The target is protein disulfide-isomerase from Pentapetalae.

Target sequence: MDGQVKPFIRSEPIPEVNNEPVKVVVTDSLQDMVFNSGKNVMLEFFAPWCGHCKQLAPILEEVAISFENDADVLIAKLDATVNDVPVDTFDVQGYPTLYFRSASGNLLSYEGDRTKNDIIDLFRRIGISLPKLTWPNQNLKSRKH

Starting minibinder sequence: GPPTPKERARLNMAYITIALRLLRRYERQGDVARARRMYEILELFERGEDEAFYREVRRMAAQ

Modelled complex:
């Protein structure tokens, strides 16, 4: 047998309208919205029947609203029951599963408290700029090695 | 061998957890120098310099 059969990749269609505070990501939009967007991303893998996912949804919406004027932040969700997940990157063993991905591509499996303030605190402290986190008197000249 | 991407994601969360606990502690203590150092260390994570990030978090935790 002279060829490898590529795995079937399931994705929902990319939505034509995606205007809610928490953005919908599907497998076919992962590359553009998450990996290549240059944004700091919180991504939830969820299932529609999952009770904990339903409890998390309003919290993520509040987080997304808190960052609505920050073009460098994306709060997103992907329905993992109908969209194939890149299994070498994300370990989705249950729902919800949360990942943070920095703009530079560094990934963490978010296991902190799922409160609005703890999620916002993560974004604020890893160098994501909110106006009150600016350090106006700090010298930002080039770093020496 | 080197950690897989999944292992890296878990290591990142573990070290971020430690780093944020240290940062919050230094802020409560008014230790401006160490708090500033922790923000510099968190920039290593943001730049994807994982091994340097882990090393510096361990160094701060040992103090």
């Amino acid at each position: 047998m002279d060829g490898q059969v590529k795995p079937f990749i399931r994705s929902e269609p990319i939505p034509e309208v995606n205007n809610e505070p928490v953005k919908v990501v599907v497998t076919d939009s992962l590359q553009d919205m998450v990996f290549n967007s240059g944004k700091n991303v919180m991504l939830e893998f969820f299932a529609p029947w999952c009770g904990h996912c339903k409890q998390l949804a309003p919290i993520l919406e509040e987080v997304a609203i808190s960052f609505e004027n920050d073009a460098d932040v994306l709060i997103a969700k992907l329905d993992a029951t109908v969209n194939d997940v890149p299994v070498d990157t994300f370990d989705v063993q249950g729902y919800p599963t949360l990942y943070f991905r920095s703009a530079s591509g560094n990934l963490l499996s978010y296991e902190g408290d799922r409160t609005k303030n703890d999620i916002i605190d993560l974004f604020r402290r890893i160098g994501i700029s909110l106006p009150k986190l600016t350090w106006p008197n700090q010298n930002l000249k080039s770093r020496k090695h | 061998g080197p950690p897989t991407p999944k292992e890296r994601a878990r290591l990142n969360m573990a070290y971020i957890t430690i780093a944020l606990r240290l940062l919050r502690r230094y802020e409560r203590q008014g230790d401006v120098a160490r708090a500033r150092r922790m923000y510099e260390i968190l920039e290593l994570f943001e730049r994807g310099e994982d091994e340097a990030f882990y090393r510096e978090v361990r160094r701060m935790a040992a103090q």

All structures and binding effects here are computed rather than measured, and they may be mistaken.

Q: Glu27, in the binder's first helix, forms a salt bridge with target Arg125. How does the E27W mutation alter the interaction?

A: The predicted interaction is greatly diminished, and the starting sequence remains the working design. The variant cannot be placed reliably on the target. Losing the charge pair, adding a bulky ring, or both may be responsible.

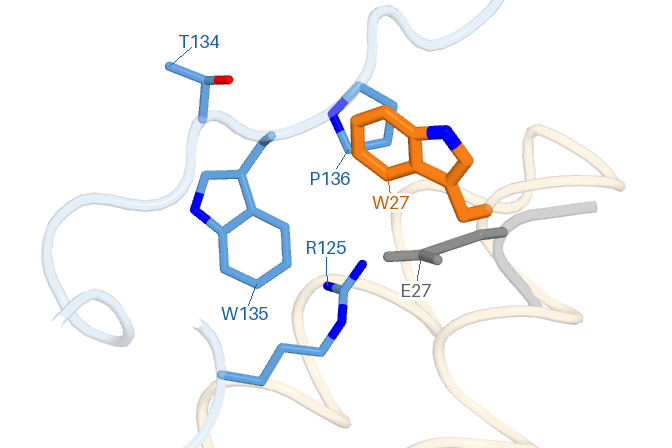
E27W beside target Arg125, Thr134, Trp135 and Pro136, with the old side chain gray, the new one orange and target residues blue. These views use one predicted model apiece and draw its polar contacts as dashes; the description keeps to bonds found in a majority of the models.

Q: Binder Arg8, in the first helix, only grazes target Leu107. What is the net effect of R8I?

A: A net loss in binding is predicted. Isoleucine is just as peripheral, and binder Pro5 gains contact with target Asp88, so the contacts do not explain the loss.

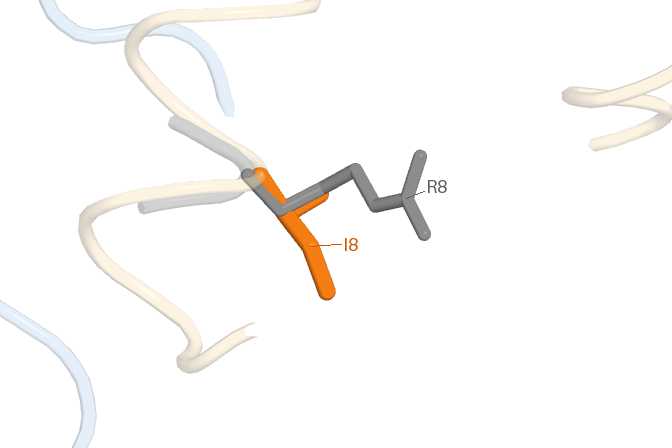
R8I, with no target residue near enough to draw.

Q: Asp50, in the binder's third helix, makes only faint contact with target Asn106. How does D50F rank against the working design?

A: It ranks higher in predicted binding and is carried forward. Phe50 rests against Asn106, probably offering more packing surface than the small, charged aspartate. Binder Tyr39 also reaches target Arg143, and the backbone of binder Glu46 gains a hydrogen bond to Asn106.

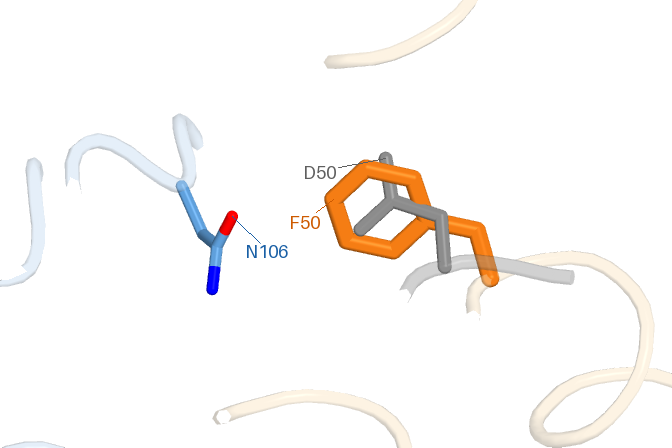
D50F beside target Asn106.

Q: Does binding go down when E27H replaces the binder glutamate that pairs with target Arg125?

A: Yes, predicted binding falls sharply. His27 touches target Trp135 but makes no salt bridge, and binder Tyr39 and Leu42 lose their respective contacts with target Arg143 and Ile126. Together with E27W, this suggests that the negative charge matters here.

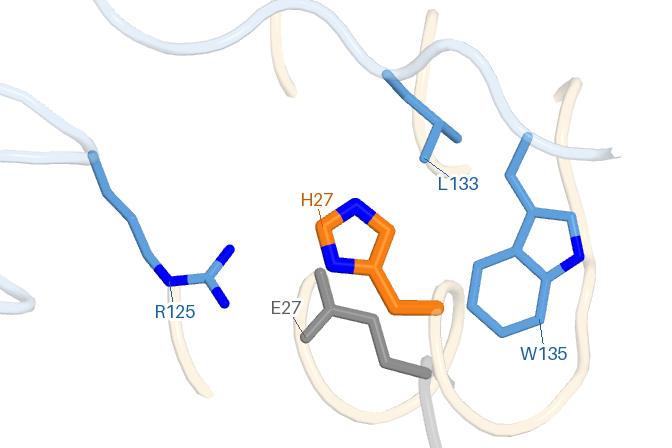
E27H with target Arg125, Leu133 and Trp135.

Q: In the binder's second helix, Tyr39 hydrogen-bonds to target Arg125 and touches Arg143, while Phe45 lies against target Asn106 and Leu108. What do Y39Q and F45W together do to the interaction?

A: The modelled interaction is enhanced, and both mutations join the working design. Gln39 has no lasting contact. Trp45 keeps the old contacts, including a backbone hydrogen bond to Asn106, and adds target Phe100, Ser102 and Ile126. Its larger ring plausibly covers this partly hydrophobic patch better, though neither mutation is tested alone.

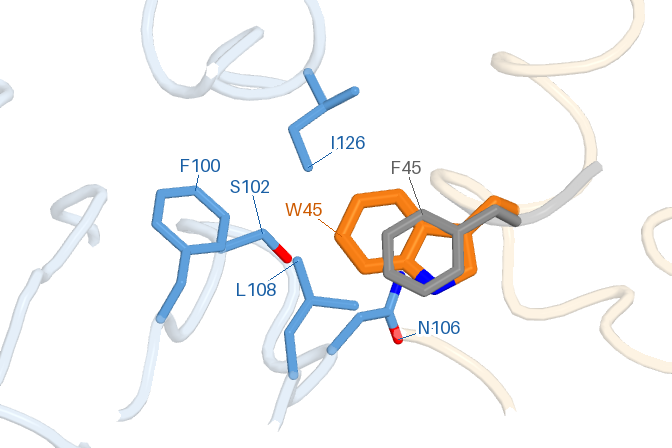
F45W among target Phe100, Ser102, Asn106, Leu108 and Ile126.

Q: Met13, in the binder's first helix, lies along target Leu108, Ser109, Tyr110 and Glu111. What is the net result of M13G?

A: A net gain in binding is predicted, so Gly13 is kept. Glycine hardly meets that stretch, but binder Leu20 now reaches target Leu122. Removing the side chain may let the helix settle closer, outweighing glycine's usual cost to helix stability.

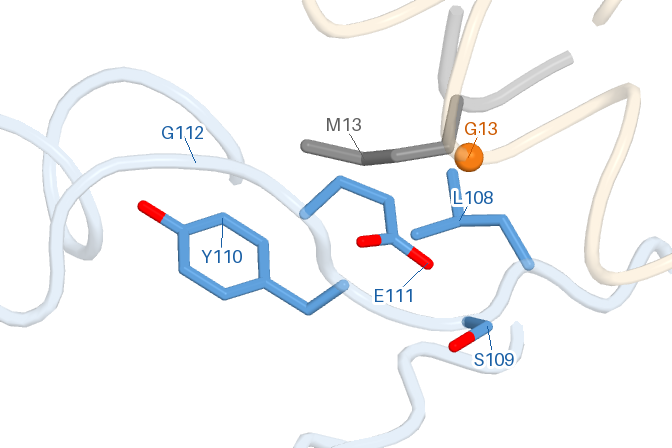
M13G along target residues Leu108 to Gly112.

Q: Binder Phe50 rests against target Asn106. Where does F50T stand relative to the working design?

A: It falls below it in predicted binding. Thr50 makes no stable target contact, which supports the idea that the ring's reach is useful.

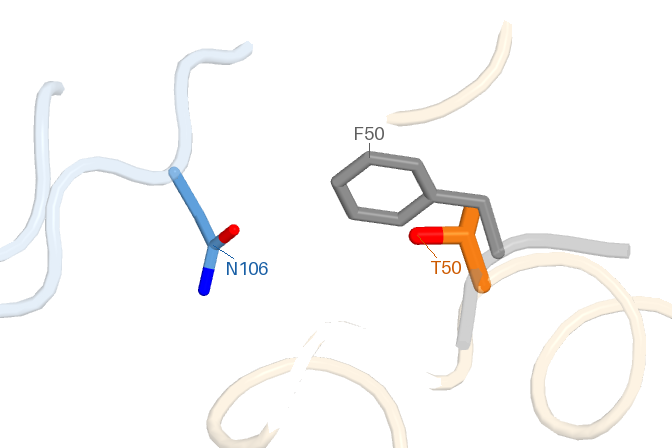
F50T beside target Asn106.

Q: Glu43, in the binder's second helix, packs against target Arg143 and forms a salt bridge with it. Does E43N weaken binding?

A: No, predicted binding stays about level, and the working design keeps Glu43. Asn43 touches target Leu130 instead. Either the salt bridge contributes little or the new contact makes up for it.

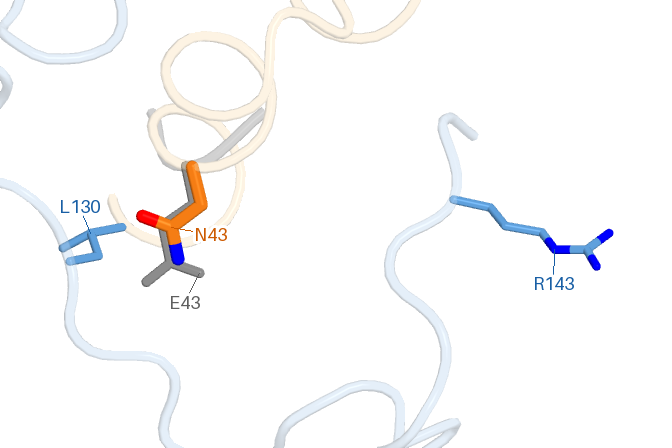
E43N with target Leu130 and Arg143.

Q: Leu23, in the binder's first helix, leans on target Arg125. How does L23P change the interaction?

A: The predicted interaction is diminished. Pro23 still touches Arg125, binder Arg24 gains a salt bridge to target Asp118, and binder Gln39 hydrogen-bonds to the Arg125 backbone. The cost may lie in the helix itself, since proline cannot donate a backbone hydrogen bond.

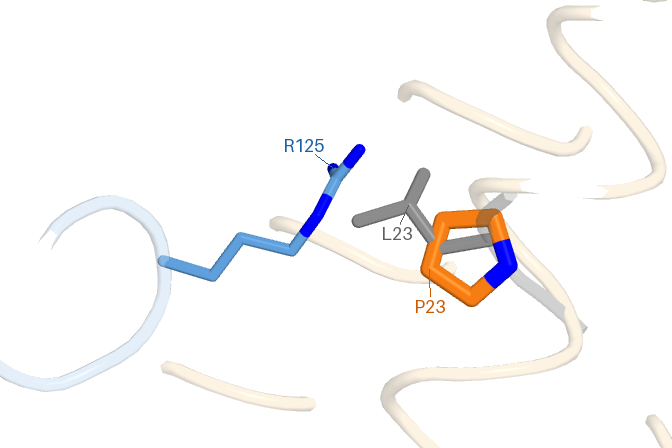
L23P beside target Arg125.

Q: In the binder's first helix, Gly13 skims target Leu108, Ser109 and Glu111, and Ala14 just brushes that same Glu111. What is the net effect of G13Y with A14Y?

A: A large loss in binding is predicted. Tyr13 packs along target Leu108 to Glu111 and hydrogen-bonds to the Gly112 backbone, while Tyr14 finds no steady partner. Binder Leu20 and Leu42 lose their respective contacts with target Leu122 and Ile126. Bulk at position 13 may prop the binder away, although A14Y could share the blame.

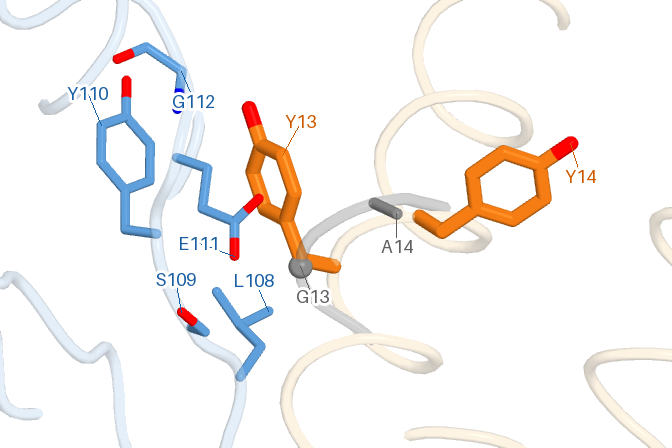
G13Y and A14Y along target residues Leu108 to Gly112.

Q: Binder Gly13 sits lightly by target Leu108, Ser109 and Glu111, and binder Arg24, further along the helix, forms a salt bridge with target Asp121. How does a variant with G13L and R24G rank?

A: It ranks far below the working design in predicted binding, with no dependable bound arrangement. Crowding at position 13, the lost salt bridge and a more flexible helix are all possible causes that this pair cannot separate.

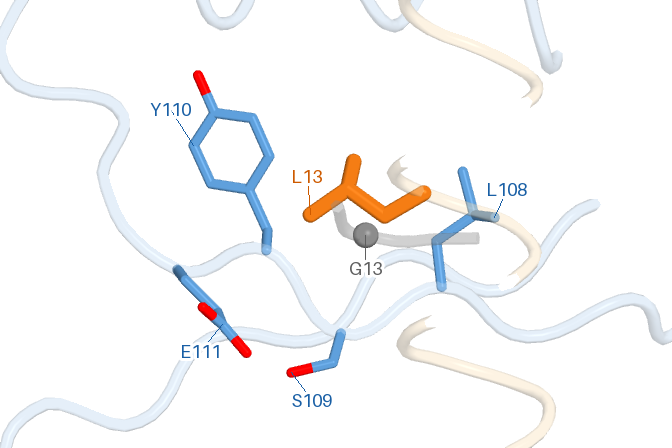
G13L with target Leu108, Ser109, Tyr110 and Glu111.

Q: Does binding drop when R24H alone replaces the binder arginine paired with target Asp121?

A: No, computed binding is about the same, and Arg24 stays. His24 hydrogen-bonds to Asp121, so a polar contact seems able to stand in for the salt bridge.

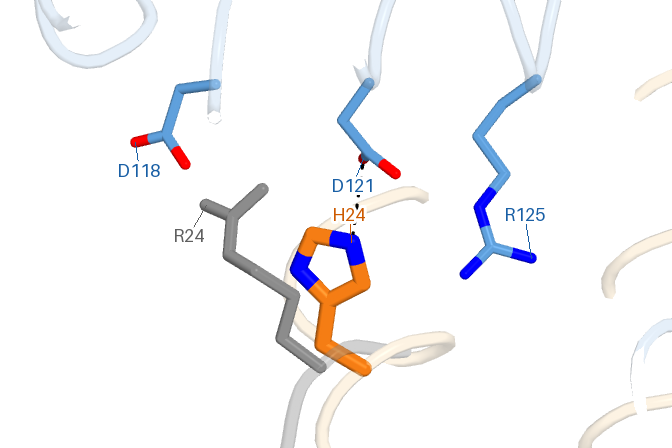
R24H with target Asp118, Asp121 and Arg125.

Q: In the binder's first helix, Asn12 hydrogen-bonds to the backbone of target Leu107 and touches Leu108, while Arg21 scarcely reaches target Asp113. How do N12H and R21E alter the interaction?

A: The modelled interaction is diminished. His12 preserves both of asparagine's contacts, and Glu21 has no regular partner. The contacts offer no clear explanation, and either mutation could be responsible.

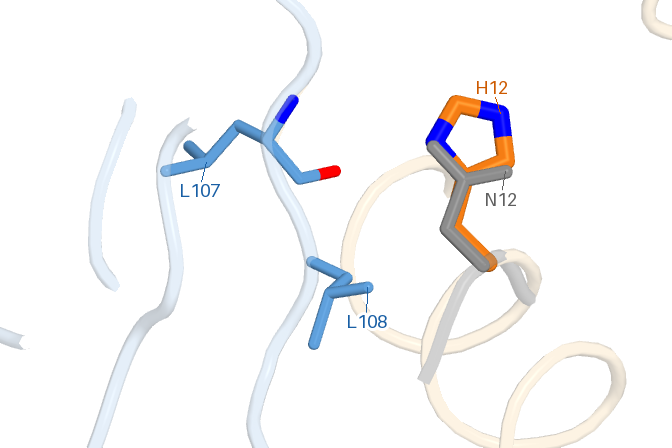
N12H with target Leu107 and Leu108.

Q: R24K changes the binder arginine that pairs with target Asp121 to lysine. What is the net effect?

A: Essentially none is predicted, so the working design is unchanged. Lys24 forms salt bridges with both target Asp118 and Asp121. This acidic patch appears to accept either positive side chain.

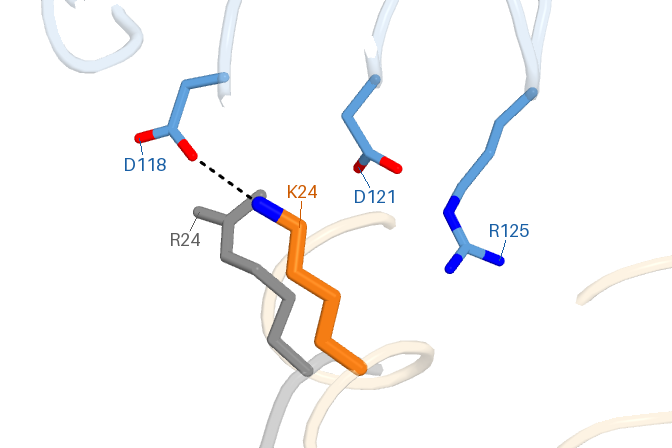
R24K with target Asp118, Asp121 and Arg125.

Q: E43Q removes the charge from binder Glu43, the salt-bridge partner of target Arg143. Where does this variant rank?

A: It is roughly level with the working design in predicted binding and is not adopted. Gln43 holds no steady contact, which suggests that this salt bridge is dispensable even without a replacement.

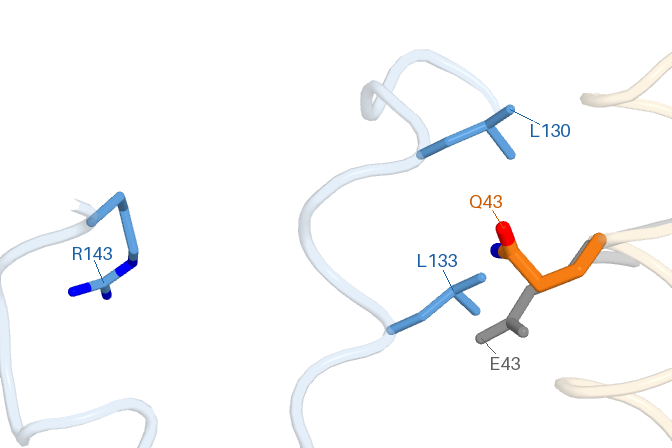
E43Q with target Leu130, Leu133 and Arg143.

Q: Ala9, in the binder's first helix, nestles against target Tyr99, Leu107 and Leu108 and shares a backbone hydrogen bond with Ser109. Binder Phe50 touches target Asn106. Does binding go down with A9V and F50Q?

A: Yes, it is predicted to go down. Val9 keeps alanine's contacts and adds packing against Ser109, while Gln50 loses hold of Asn106. Loss of the ring is a likely cause, given F50T, but valine's poorer fit to a helix may contribute.

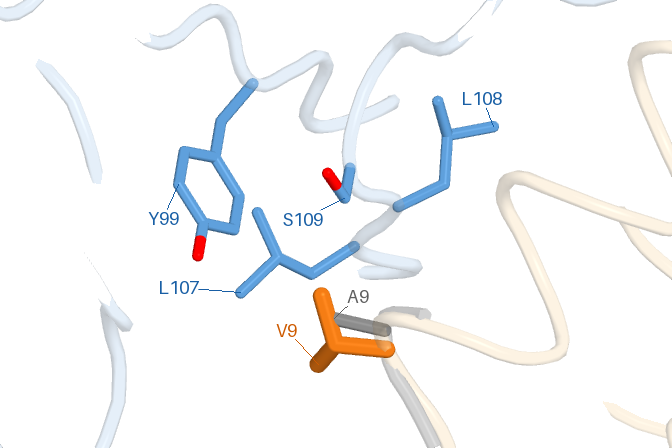
A9V among target Tyr99, Leu107, Leu108 and Ser109.

Q: In the binder's first helix, Pro5 grazes target Asp88 and Leu23 lies against target Arg125. What happens to the interaction with P5Y and L23E?

A: It is predicted to weaken. Tyr5 meets target Thr89 and Leu107, Glu23 adds a salt bridge to its packing against Arg125, and binder Lys6 also reaches Thr89. These gains do not account for the result. One possibility is that Glu23 repels nearby binder Glu27, though P5Y may also play a part.

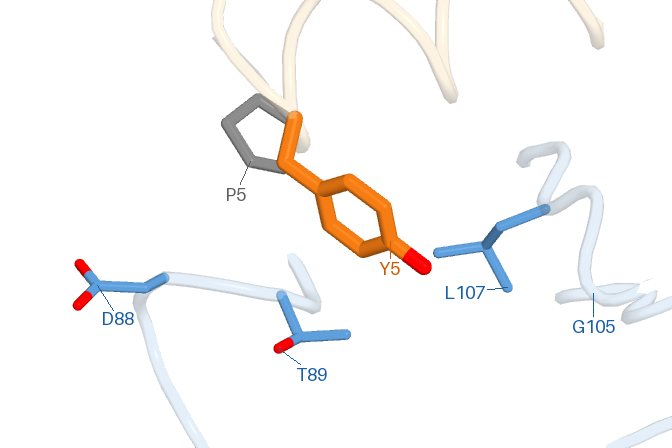
P5Y with target Asp88, Thr89, Gly105 and Leu107.

Q: Glu46, in the binder's second helix, hydrogen-bonds through its backbone to target Ser104 and Asn106. What does E46M do on balance?

A: Predicted binding hardly changes, and Glu46 is retained. Met46 loses the Ser104 bond, keeps the one to Asn106 and lies against target Ile126 and Leu130. The new hydrophobic contacts may offset the lost bond.

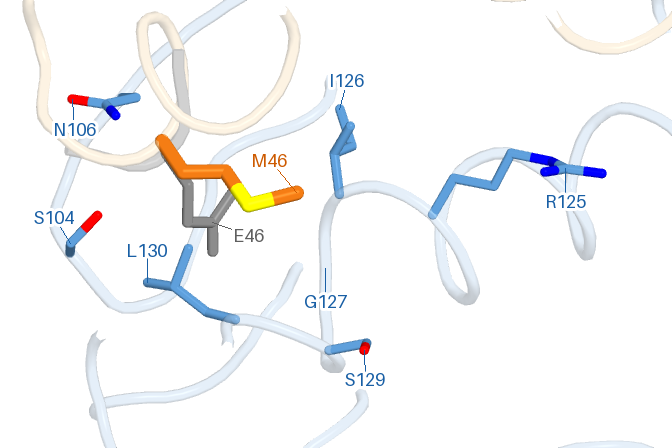
E46M with target residues including Ser104, Asn106, Ile126 and Leu130.

Q: E43Y puts an aromatic ring in place of the binder glutamate paired with target Arg143. How does it compare with the working design?

A: The two are about level in predicted binding, and the mutation is not kept. Tyr43 only brushes target Leu130, again suggesting that little depends on this side chain.

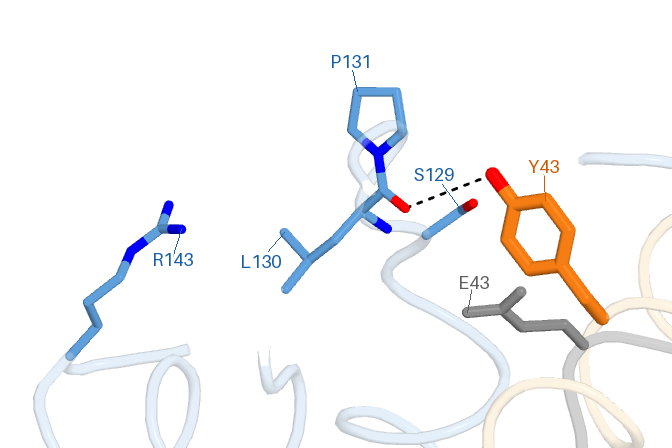
E43Y with target Ser129, Leu130, Pro131 and Arg143.

The best design overall carries M13G, Y39Q, F45W and D50F. It ranks far above the start in predicted binding, and its interface is modelled with confidence.

Final sequence: GPPTPKERARLNGAYITIALRLLRRYERQGDVARARRMQEILELWERGEFEAFYREVRRMAAQ

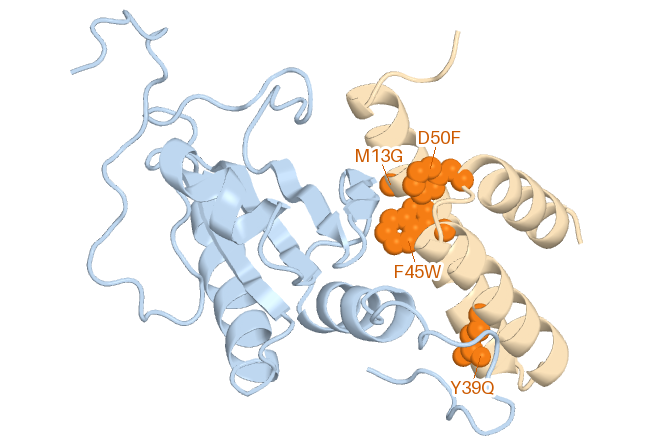
The final complex, with the target pale blue, the binder pale orange and side chains that differ from the start as orange spheres.

The predictions favor a binder whose first helix lies close to the target strand from Leu107 to Ser109. Binder Ala9 and Asn12 hydrogen-bond to that strand's backbone, and glycine is preferred to methionine at position 13. Nearby, binder Lys6 bonds to the backbone of target Val87. Further along, hydrophobic binder Ile16, Leu20 and Leu42 cover target Leu108, Leu122 and Ile126, although these three and Lys6 are never varied.

Against the target helix, the predictions favor glutamate at binder position 27 and leucine at 23, both meeting target Arg125. Position 24 accepts arginine, lysine or histidine as a partner for target Asp121. Around target Asn106, aromatic side chains are favored: phenylalanine at binder position 50 and probably tryptophan at 45, which is tested only alongside Gln39. Binder position 43 tolerates varied side chains, and 46 accepts methionine as well as glutamate.

The changes to avoid, by these predictions, are replacing binder Glu27, putting proline at 23, trading Phe50 for a smaller polar residue, exchanging Arg8 for isoleucine and adding bulk at 13. Extra contacts alone are a poor guide, since several variants gain them and still lose predicted binding.